Designing a nanobody against a DjlA domain protein

The target is a co-chaperone DjlA N-terminal domain-containing protein from Bacteroidales: MIQFTTYEKYAIVSVLTQIMNADGIVDPKEEEFMDNFFAEQDIKIADLENCRSMDELISQQIVMQMSVEKLKYVHSLFLSMAEVDGYLHPKEQAIINRLIKMAKMTKGISPYYSL

The starting nanobody is: QWQLVESGGGLVQAGGSLRLSCTASGFTDGIVATGWYRQTAGNEREWVAFIFKEGNIAYADSVEGRFTISRDNAKNTVYLQMNSLKPEDTAVYYCAAYYFDEESGTFTYYWGQGTPVTVSS

Structure prediction before any mutation:
């Protein structure tokens, strides 16, 4: 079972929120997805304001710096949230793809290889 | 008392190099990342580079390949080696530490006083 630190959990939530808000339209299914993730990770209501206040640049960098095992999990998580209504919106896809590409570059992984 | 003190700024010709230093005094256990921002007159501070607690490094696109960030943990000091300087690198450079307080769950930037860098053409 993958273990995230507190600030890693906050960064994941911050990045999910950035993806969800990319085109200014938030689907109720995306909100339900987020709620399930909060329950799974034991993220309390008191933590949500801290997640919202987290610097977007820093949240993205924390995600990109995660181990390959953690990056595989979060990549799948981001895609699952973005596809929850059956359609991967172009702006959401662009954010996810950029983050994963940058994470690969940080680790010296070819852009042609999977995580 | 948490303090960040920068040094190493100055005047340099285009194509030249400078090395900035940032020394932290006080507690450091909650630092997530330490690095550099820069600011020109009338503009917001622009991120330059960070070195994370775990040792990972990130650069802004505009400086990658020219600037190198490093850390000496024994001296609680972070360095920014700036090579191939351009007039557009002229700015006040601020050391920044991004701190996470696990007890309260809050994030805070701590800032140095700034060190001016001028790159003449």
């Amino acid at each position: 079972m993958i273990q995230f630190t507190t600030y890693e959990k906050y960064a994941i939530v911050s990045v999910l929120t950035q993806i969800m808000n990319a085109d200014g339209i938030v689907d109720p299914k995306e909100e339900e997805f987020m709620d399930n993730f909060f329950a799974e990770q034991d993220i309390k209501i008191a933590d949500l304001e801290n997640c919202r206040s987290m610097d977007e640049l820093i949240s993205q960098q924390i995600v990109m710096q995660m181990s390959v095992e953690k990056l595989k999990y979060v990549h799948s998580l981001f895609l699952s949230m973005a596809e929850v209504d059956g359609y991967l919106h172009p702006k959401e896809q662009a954010i996810i793809n950029r983050l994963i590409k940058m994470a690969k570059m940080t680790k010296g992984i070819s852009p042609y290889y999977s995580l | 008392q948490w303090q960040l003190v920068e040094s190493g700024g100055g005047l340099v010709q285009a194509g030249g190099s400078l090395r900035l230093s940032c020394t932290a005094s006080g507690f450091t256990d909650g630092i997530v990342a330490t690095g550099w921002y820069r600011q020109t007159a009338g503009n917001e501070r622009e991120w330059v580079a960070f070195i994370f607690k775990e040792g990972n490094i990130a650069y802004a696109d505009s400086v990658e390949g020219r600037f190198t960030i490093s850390r000496d943990n024994a001296k609680n000091t972070v360095y920014l080696q700036m090579n191939s300087l351009k007039p557009e690198d002229t700015a006040v450079y601020y050391c920044a530490a991004y701190y996470f307080d696990e007890e309260s769950g809050t994030f805070t930037y701590y800032w140095g006083q700034g060190t001016p860098v001028t790159v003449s053409s």

The site combines helical target residues, including Tyr7, Tyr10, Asn50, Leu57, Ile58, Gln61 and Gln65, with the target's loop residues Met54 and Asp55. All structures and outcomes here are predictions, with no measured affinity behind them.

Numbering is sequential along each chain, and residues belong to the nanobody unless marked as the target's. Each candidate is made from the best design so far, the incumbent, and its mutations carry forward only if it wins.

1. Q: What does p.Tyr98Phe + p.Phe107Leu do in CDR3? A: It is expected to hurt. Tyr98 hydrogen-bonds to the backbone of target Asp55, while Phe107 rests against target Tyr10 and Met54. Losing the hydroxyl or the Phe107 ring could matter, but the candidate cannot be placed reliably.

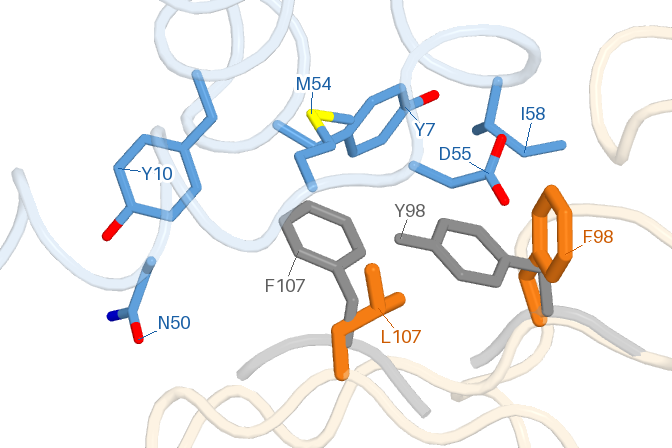
p.Tyr98Phe + p.Phe107Leu is overlaid on the earlier pose, with old side chains gray, new ones orange and target residues, including Tyr10 and Asp55, blue. The close-ups each come from a single predicted structure, whose polar contacts are dashed; the text follows the consensus of the predictions, so the two can differ.

2. Q: How does p.Asn56Asp + p.Ile57Asn + p.Ala58Ser fare in CDR2? A: It is a poorer predicted binder, of uncertain orientation. Asn56 hydrogen-bonds to target Gln65, and aspartate lacks its amide donor, though any of these mutations could be responsible.

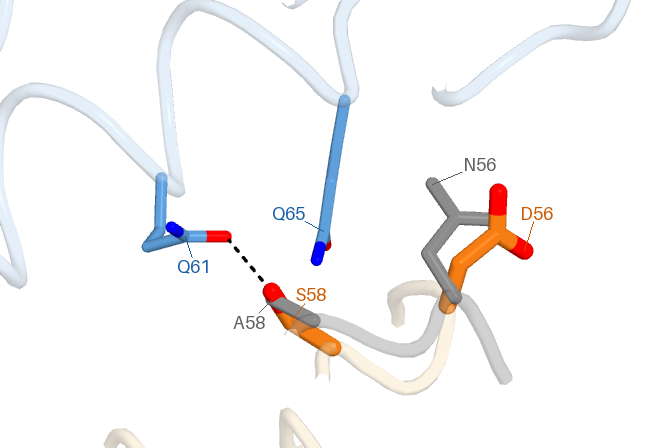
p.Asn56Asp + p.Ala58Ser appears with target Gln61 and Gln65.

3. Q: What about p.Asn56Arg + p.Gly105Ala, in CDR2 and CDR3? A: The pair is expected to reduce affinity. Arginine may be too long beside target Gln65, and alanine restricts a backbone that hydrogen-bonds to target Asn50. No dependable structure is available to check either idea.

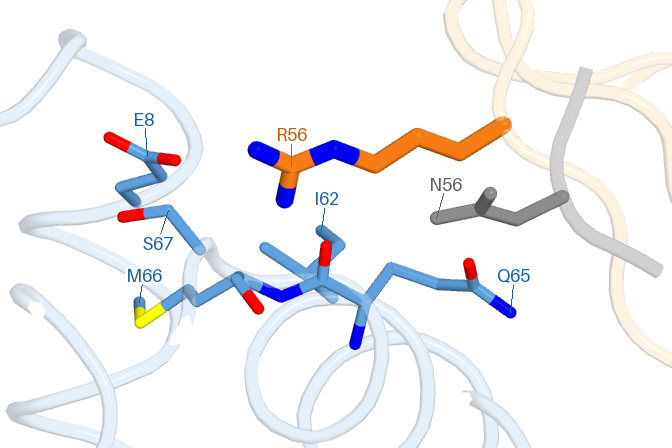
p.Asn56Arg is shown with target Glu8, Ile62 and Gln65.

4. Q: What follows from p.Ala33Ile + p.Lys53Asp + p.Gly105Lys, spanning all three CDRs? A: This better predicted binder becomes the incumbent. Ile33 reaches target Ile58, where alanine made no lasting contact. Lys105 keeps the backbone bond to target Asn50 and adds packing against target Tyr10, while Phe50 gains target Leu57. Asp53 has no stable partner, so added packing is the likeliest explanation.

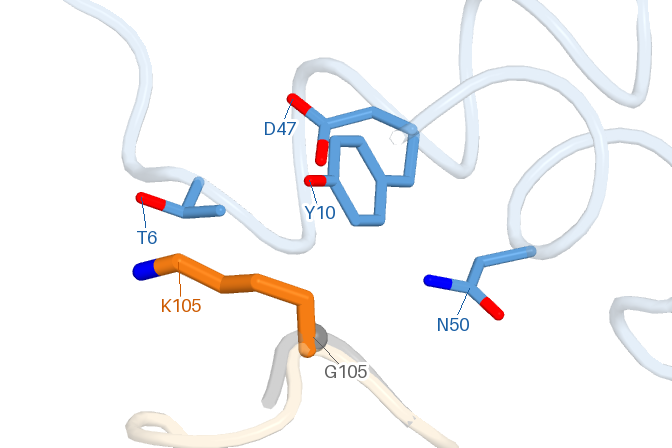
p.Gly105Lys is drawn with target Tyr10 and Asn50.

5. Q: And p.Val32Ile + p.Tyr109Arg, in CDR1 and CDR3? A: It is expected to enhance affinity and is kept. Arg109 replaces tyrosine's hydrogen bond and packing at target Asp55 with a salt bridge. That charge pairing may outweigh the losses: Tyr98 releases target Asp55, and residue 32 keeps target Tyr7 but leaves target Ile62.

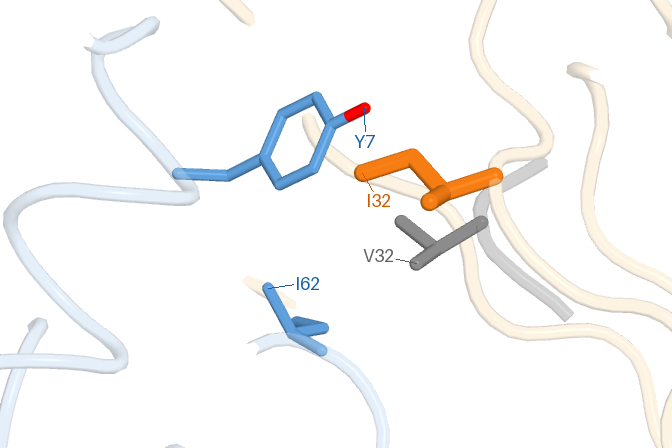
p.Val32Ile appears with target Tyr7 and Ile62.

6. Q: How does p.Phe52Leu + p.Ala58Thr + p.Thr106Asn compare? A: It is a far poorer predicted binder. The Phe52 ring in CDR2 spans target Gln61, Ile62 and Gln65, whereas leucine reaches only the last. Thr58 adds a hydrogen bond to target Gln61, apparently too little compensation, and residue 106 still just grazes target Asn50.

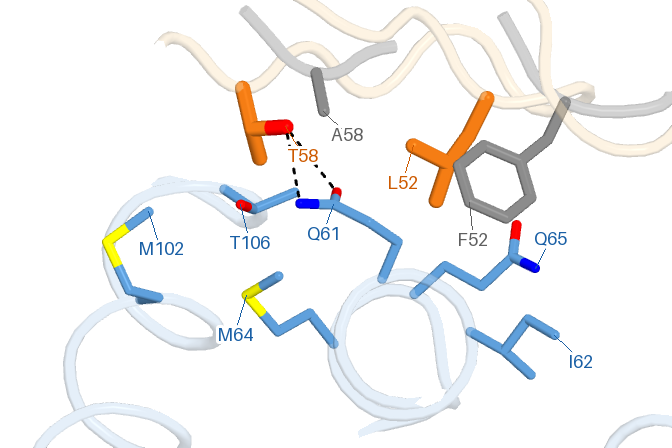
p.Phe52Leu + p.Ala58Thr is shown with target Gln61, Ile62 and Gln65.

7. Q: What does p.Ile57Leu + p.Lys105Tyr bring? A: It is expected to hurt. Residue 57 stays peripheral. Tyr105 retains the backbone bond to target Asn50 but trades target Tyr10 for target Thr6, suggesting that flexible lysine fits this spot better.

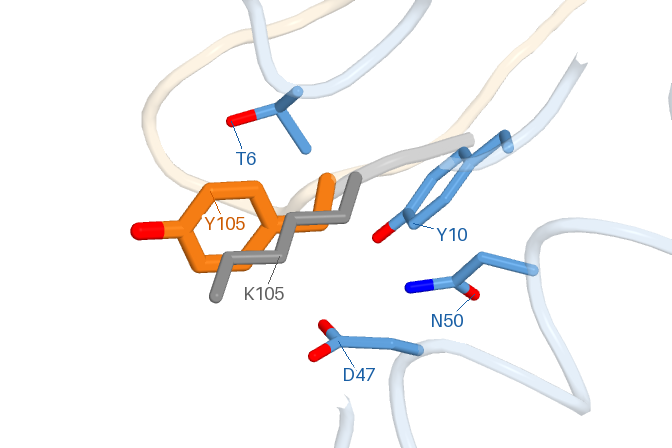
p.Lys105Tyr is drawn with target Thr6, Tyr10 and Asn50.

8. Q: What happens with p.Phe52Ser + p.Ile57Glu in CDR2? A: Predicted affinity falls. Serine hydrogen-bonds to target Gln65 but gives up the ring's broad packing, and Glu57 hardly meets the target. Phe107 gains target Tyr10, seemingly without making up the loss.

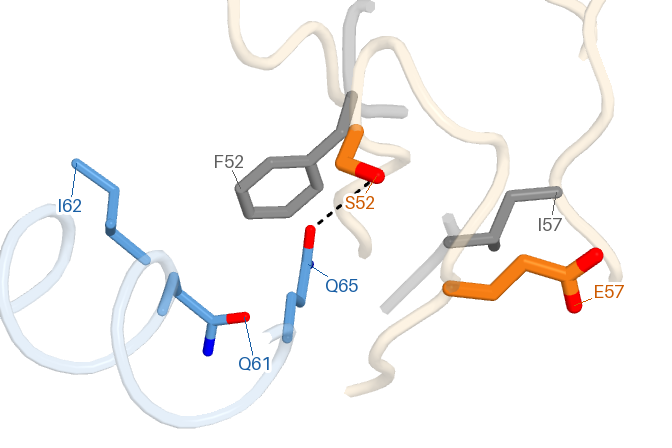
p.Phe52Ser + p.Ile57Glu appears with target Gln61, Ile62 and Gln65.

9. Q: Where does p.Ile32Leu + p.Glu54Ile + p.Tyr98Phe lead? A: It is expected to hurt badly, leaving no trustworthy pose. In the incumbent, Ile32 lies against target Tyr7 and Tyr98 against target Ile58, while Glu54 is marginal. Leucine's different branching may spoil the fit, but its effect is not isolated here.

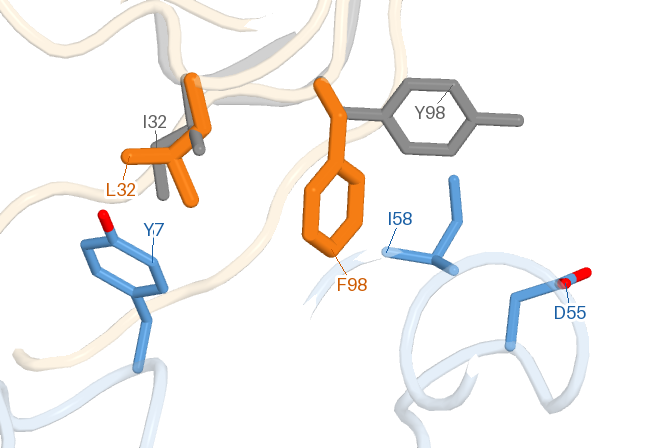
p.Ile32Leu + p.Tyr98Phe is shown with target Tyr7, Asp55 and Ile58.

10. Q: What of p.Ile32Thr + p.Phe52Asn? A: A large drop in affinity is expected, and the binding mode is unresolved. Both mutations put smaller, polar groups at packing positions, plausibly uncovering target Tyr7 and Ile62.

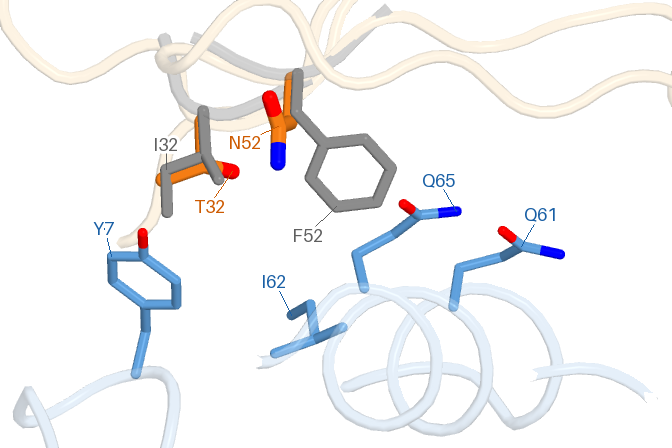
p.Ile32Thr + p.Phe52Asn is overlaid on the earlier pose near target Tyr7, Ile62 and Gln65.

11. Q: How does p.Glu54Ile + p.Tyr98Phe do with Ile32 unchanged? A: It is a poorer predicted binder. Phe98 still meets target Ile58, and residue 54 loses only a glancing touch on target Tyr7, so contacts explain little. The steeper fall in candidate 9 suggests that Leu32 adds its own penalty.

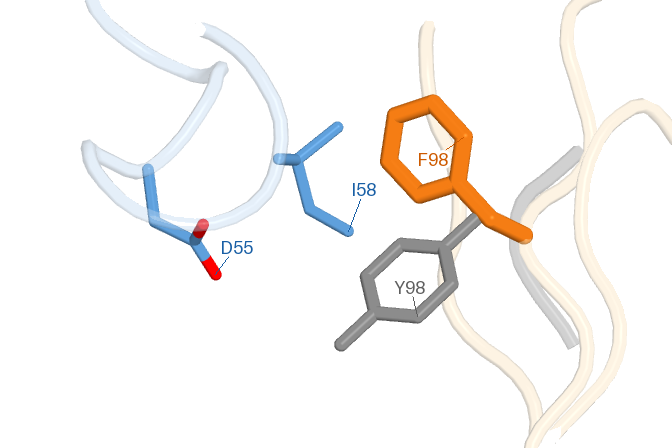
p.Tyr98Phe is drawn with target Asp55 and Ile58.

12. Q: What comes of p.Phe50Thr + p.Tyr98Lys, in CDR2 and CDR3? A: It is expected to reduce affinity sharply. Both original rings cover target Ile58, and Phe50 also meets target Leu57 and Gln61. Small or charged replacements probably suit this largely nonpolar patch poorly, though their placement is uncertain.

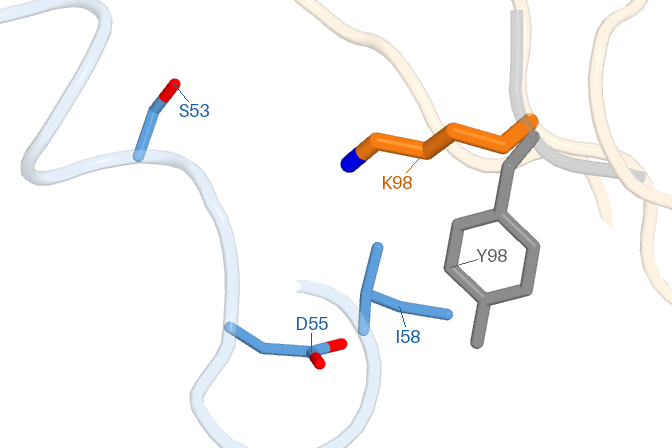
p.Tyr98Lys is overlaid on the earlier pose near target Asp55 and Ile58.

13. Q: And p.Phe107Met + p.Thr108Ser in CDR3? A: The pair is expected to help and carries forward. Phe107 presses against target Tyr7 and Met54, whereas methionine only brushes these and target Ile58 and Ile62. Residue 108 has no steady partner either way. Flexibility might ease the fit, but the contacts do not explain the gain.

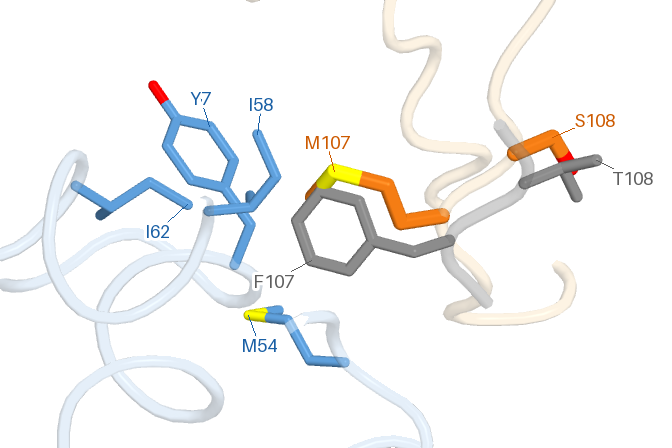
p.Phe107Met + p.Thr108Ser appears with target Tyr7, Met54, Ile58 and Ile62.

14. Q: How does p.Phe50Gln + p.Phe100Gln + p.Glu102Ile fare? A: It is a much poorer predicted binder, with no settled pose. It removes the Phe50 ring from target Leu57, Ile58 and Gln61, and CDR3's Phe100 ring from target Thr6, Tyr7 and Tyr10. Glu102 only skims target Thr6, so lost aromatic packing is the likelier cause.

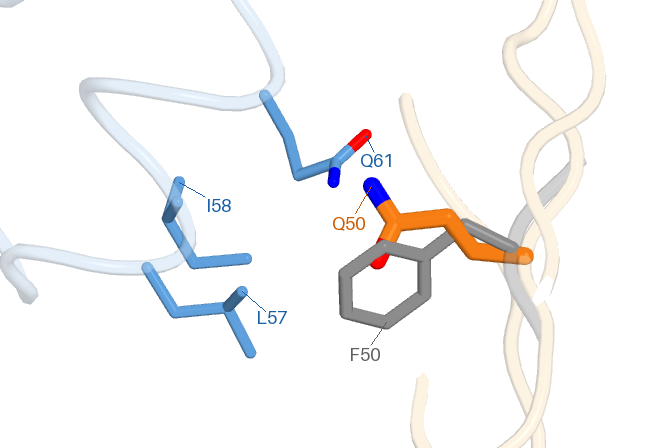
p.Phe50Gln is overlaid on the earlier pose near target Leu57, Ile58 and Gln61.

15. Q: What does p.Asn56Thr + p.Tyr98Met + p.Met107Phe do? A: It is expected to hurt greatly. It restores the ring at 107 but replaces Asn56, which bonds to the backbone of target Gln65, and Tyr98, which covers target Ile58. Without a reliable complex, the blame cannot be divided.

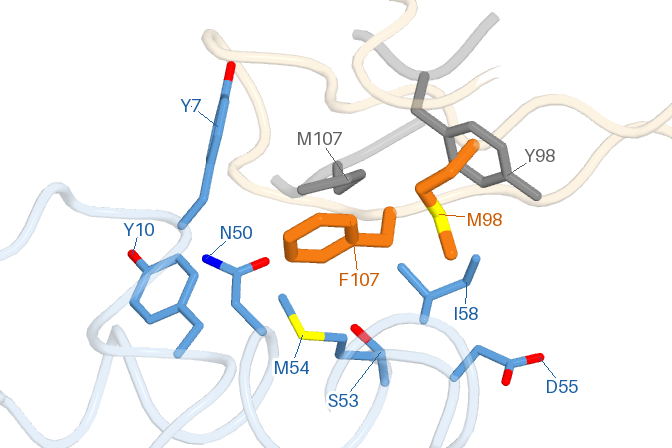
p.Tyr98Met + p.Met107Phe is shown with target Tyr7, Met54 and Ile58.

16. Q: What about p.Ala58Asn + p.Met107Phe? A: It is expected to reduce affinity. Yet Asn58 hydrogen-bonds to target Gln61 and Thr106, Phe107 regains target Tyr7 and Met54, and framework Tyr37 reaches target Leu57. These contacts do not explain the loss, although it agrees with a preference for Met107.

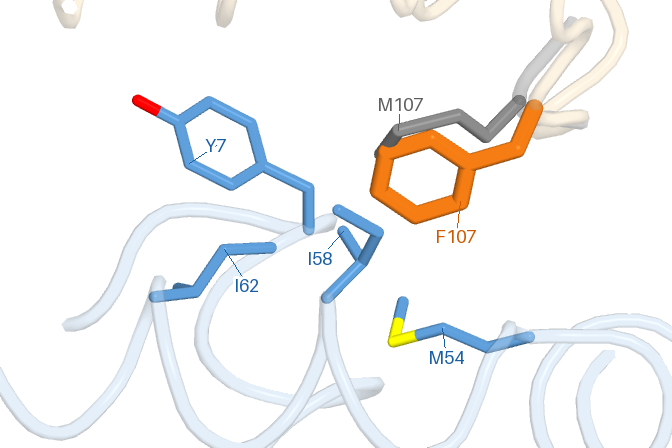
p.Met107Phe is drawn with target Tyr7 and Met54.

17. Q: What follows from p.Glu54Asn + p.Ala58Ser in CDR2? A: It is a better predicted binder and takes over as incumbent. Residue 54 moves its hydrogen bond from target Tyr7 to target Gln65, and Ser58 bonds to target Gln61, which alanine only grazed. Asn56 exchanges packing for a further bond to target Gln65, and Tyr37 gains target Leu57. Compact polar groups appear to complement these glutamines, though neither mutation is tested alone.

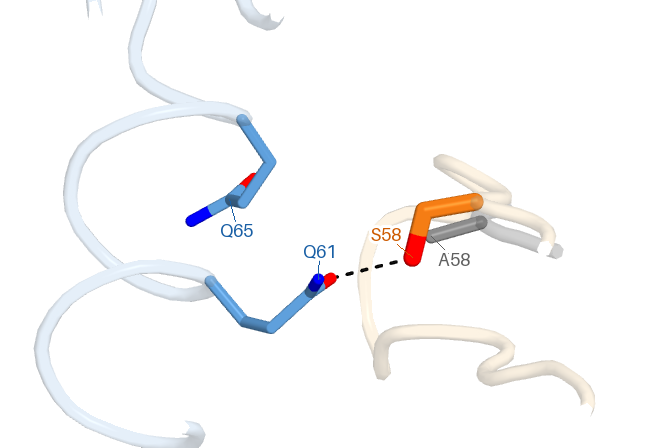
p.Ala58Ser appears with target Gln61 and Gln65.

18. Q: How does p.Ser58Phe + p.Lys105Asn compare? A: It is expected to hurt. Phe58 spreads across target Gln61, Met64, Gln65 and Thr106 but forfeits serine's hydrogen bond. Asn105 keeps lysine's contacts and adds target Thr6. The lost bond or lost charge may outweigh the extra packing.

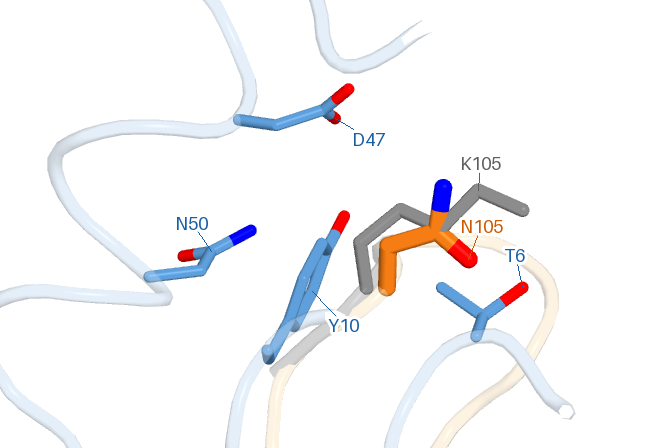
p.Lys105Asn is shown with target Thr6, Tyr10, Asp47 and Asn50.

19. Q: What happens with p.Phe50Tyr + p.Phe52Lys? A: Predicted binding is far poorer, and no clear pose emerges. A hydroxyl may be awkward beside target Leu57 and Ile58, while lysine lacks the flat face that Phe52 offers target Gln61 and Gln65.

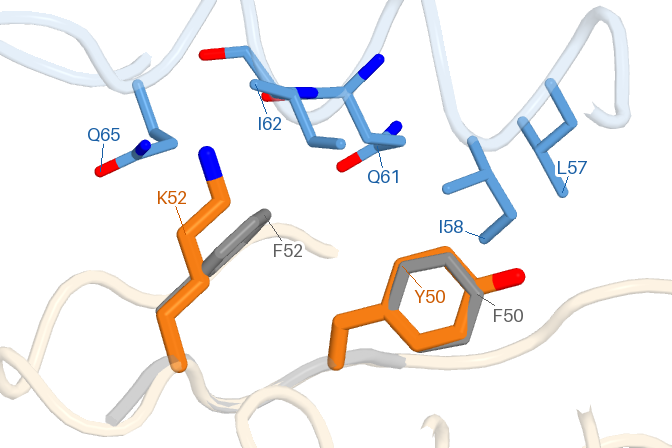
p.Phe50Tyr + p.Phe52Lys is overlaid on the earlier pose near target Leu57, Ile58, Gln61 and Gln65.

The overall best is candidate 17, which also inherits the mutations of candidates 4, 5 and 13. It is a far better predicted binder than the start, with a confidently modelled interface.

Its sequence is: QWQLVESGGGLVQAGGSLRLSCTASGFTDGIIITGWYRQTAGNEREWVAFIFDNGNISYADSVEGRFTISRDNAKNTVYLQMNSLKPEDTAVYYCAAYYFDEESKTMSRYWGQGTPVTVSS

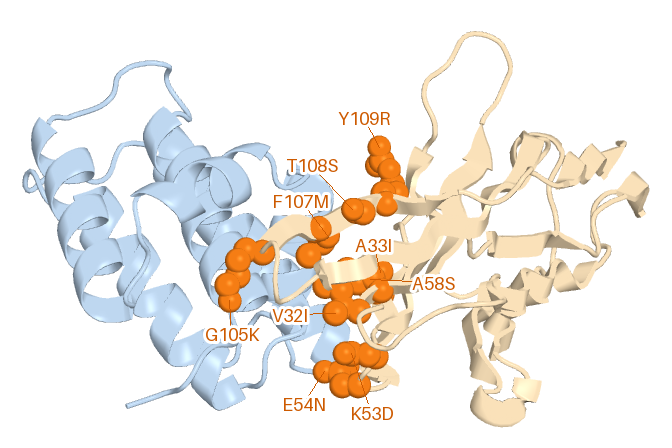
The final complex shows the target in pale blue and the nanobody in pale orange, with mutated side chains as orange spheres.

What does this target want from a binder? The predictions favor hydrophobic cover for target Leu57 and Ile58, supplied by Ile33, Tyr37, Trp47, Phe50 and Tyr98. Around target Tyr7 and Tyr10 they favor branched Ile32, aromatic Phe100 and flexible Lys105, whose backbone bonds to target Asn50. Positive Arg109 complements target Asp55. Target Gln61 and Gln65 suit the Phe52 ring together with small hydrogen-bonding side chains at binder positions 54, 56 and 58.

Because mutations come in groups, individual preferences remain inferences. The predictions argue against replacing the rings at 50, 52, 98 and 100, putting leucine at 32 or restoring phenylalanine at 107, and they show that extra contacts alone do not ensure a better design.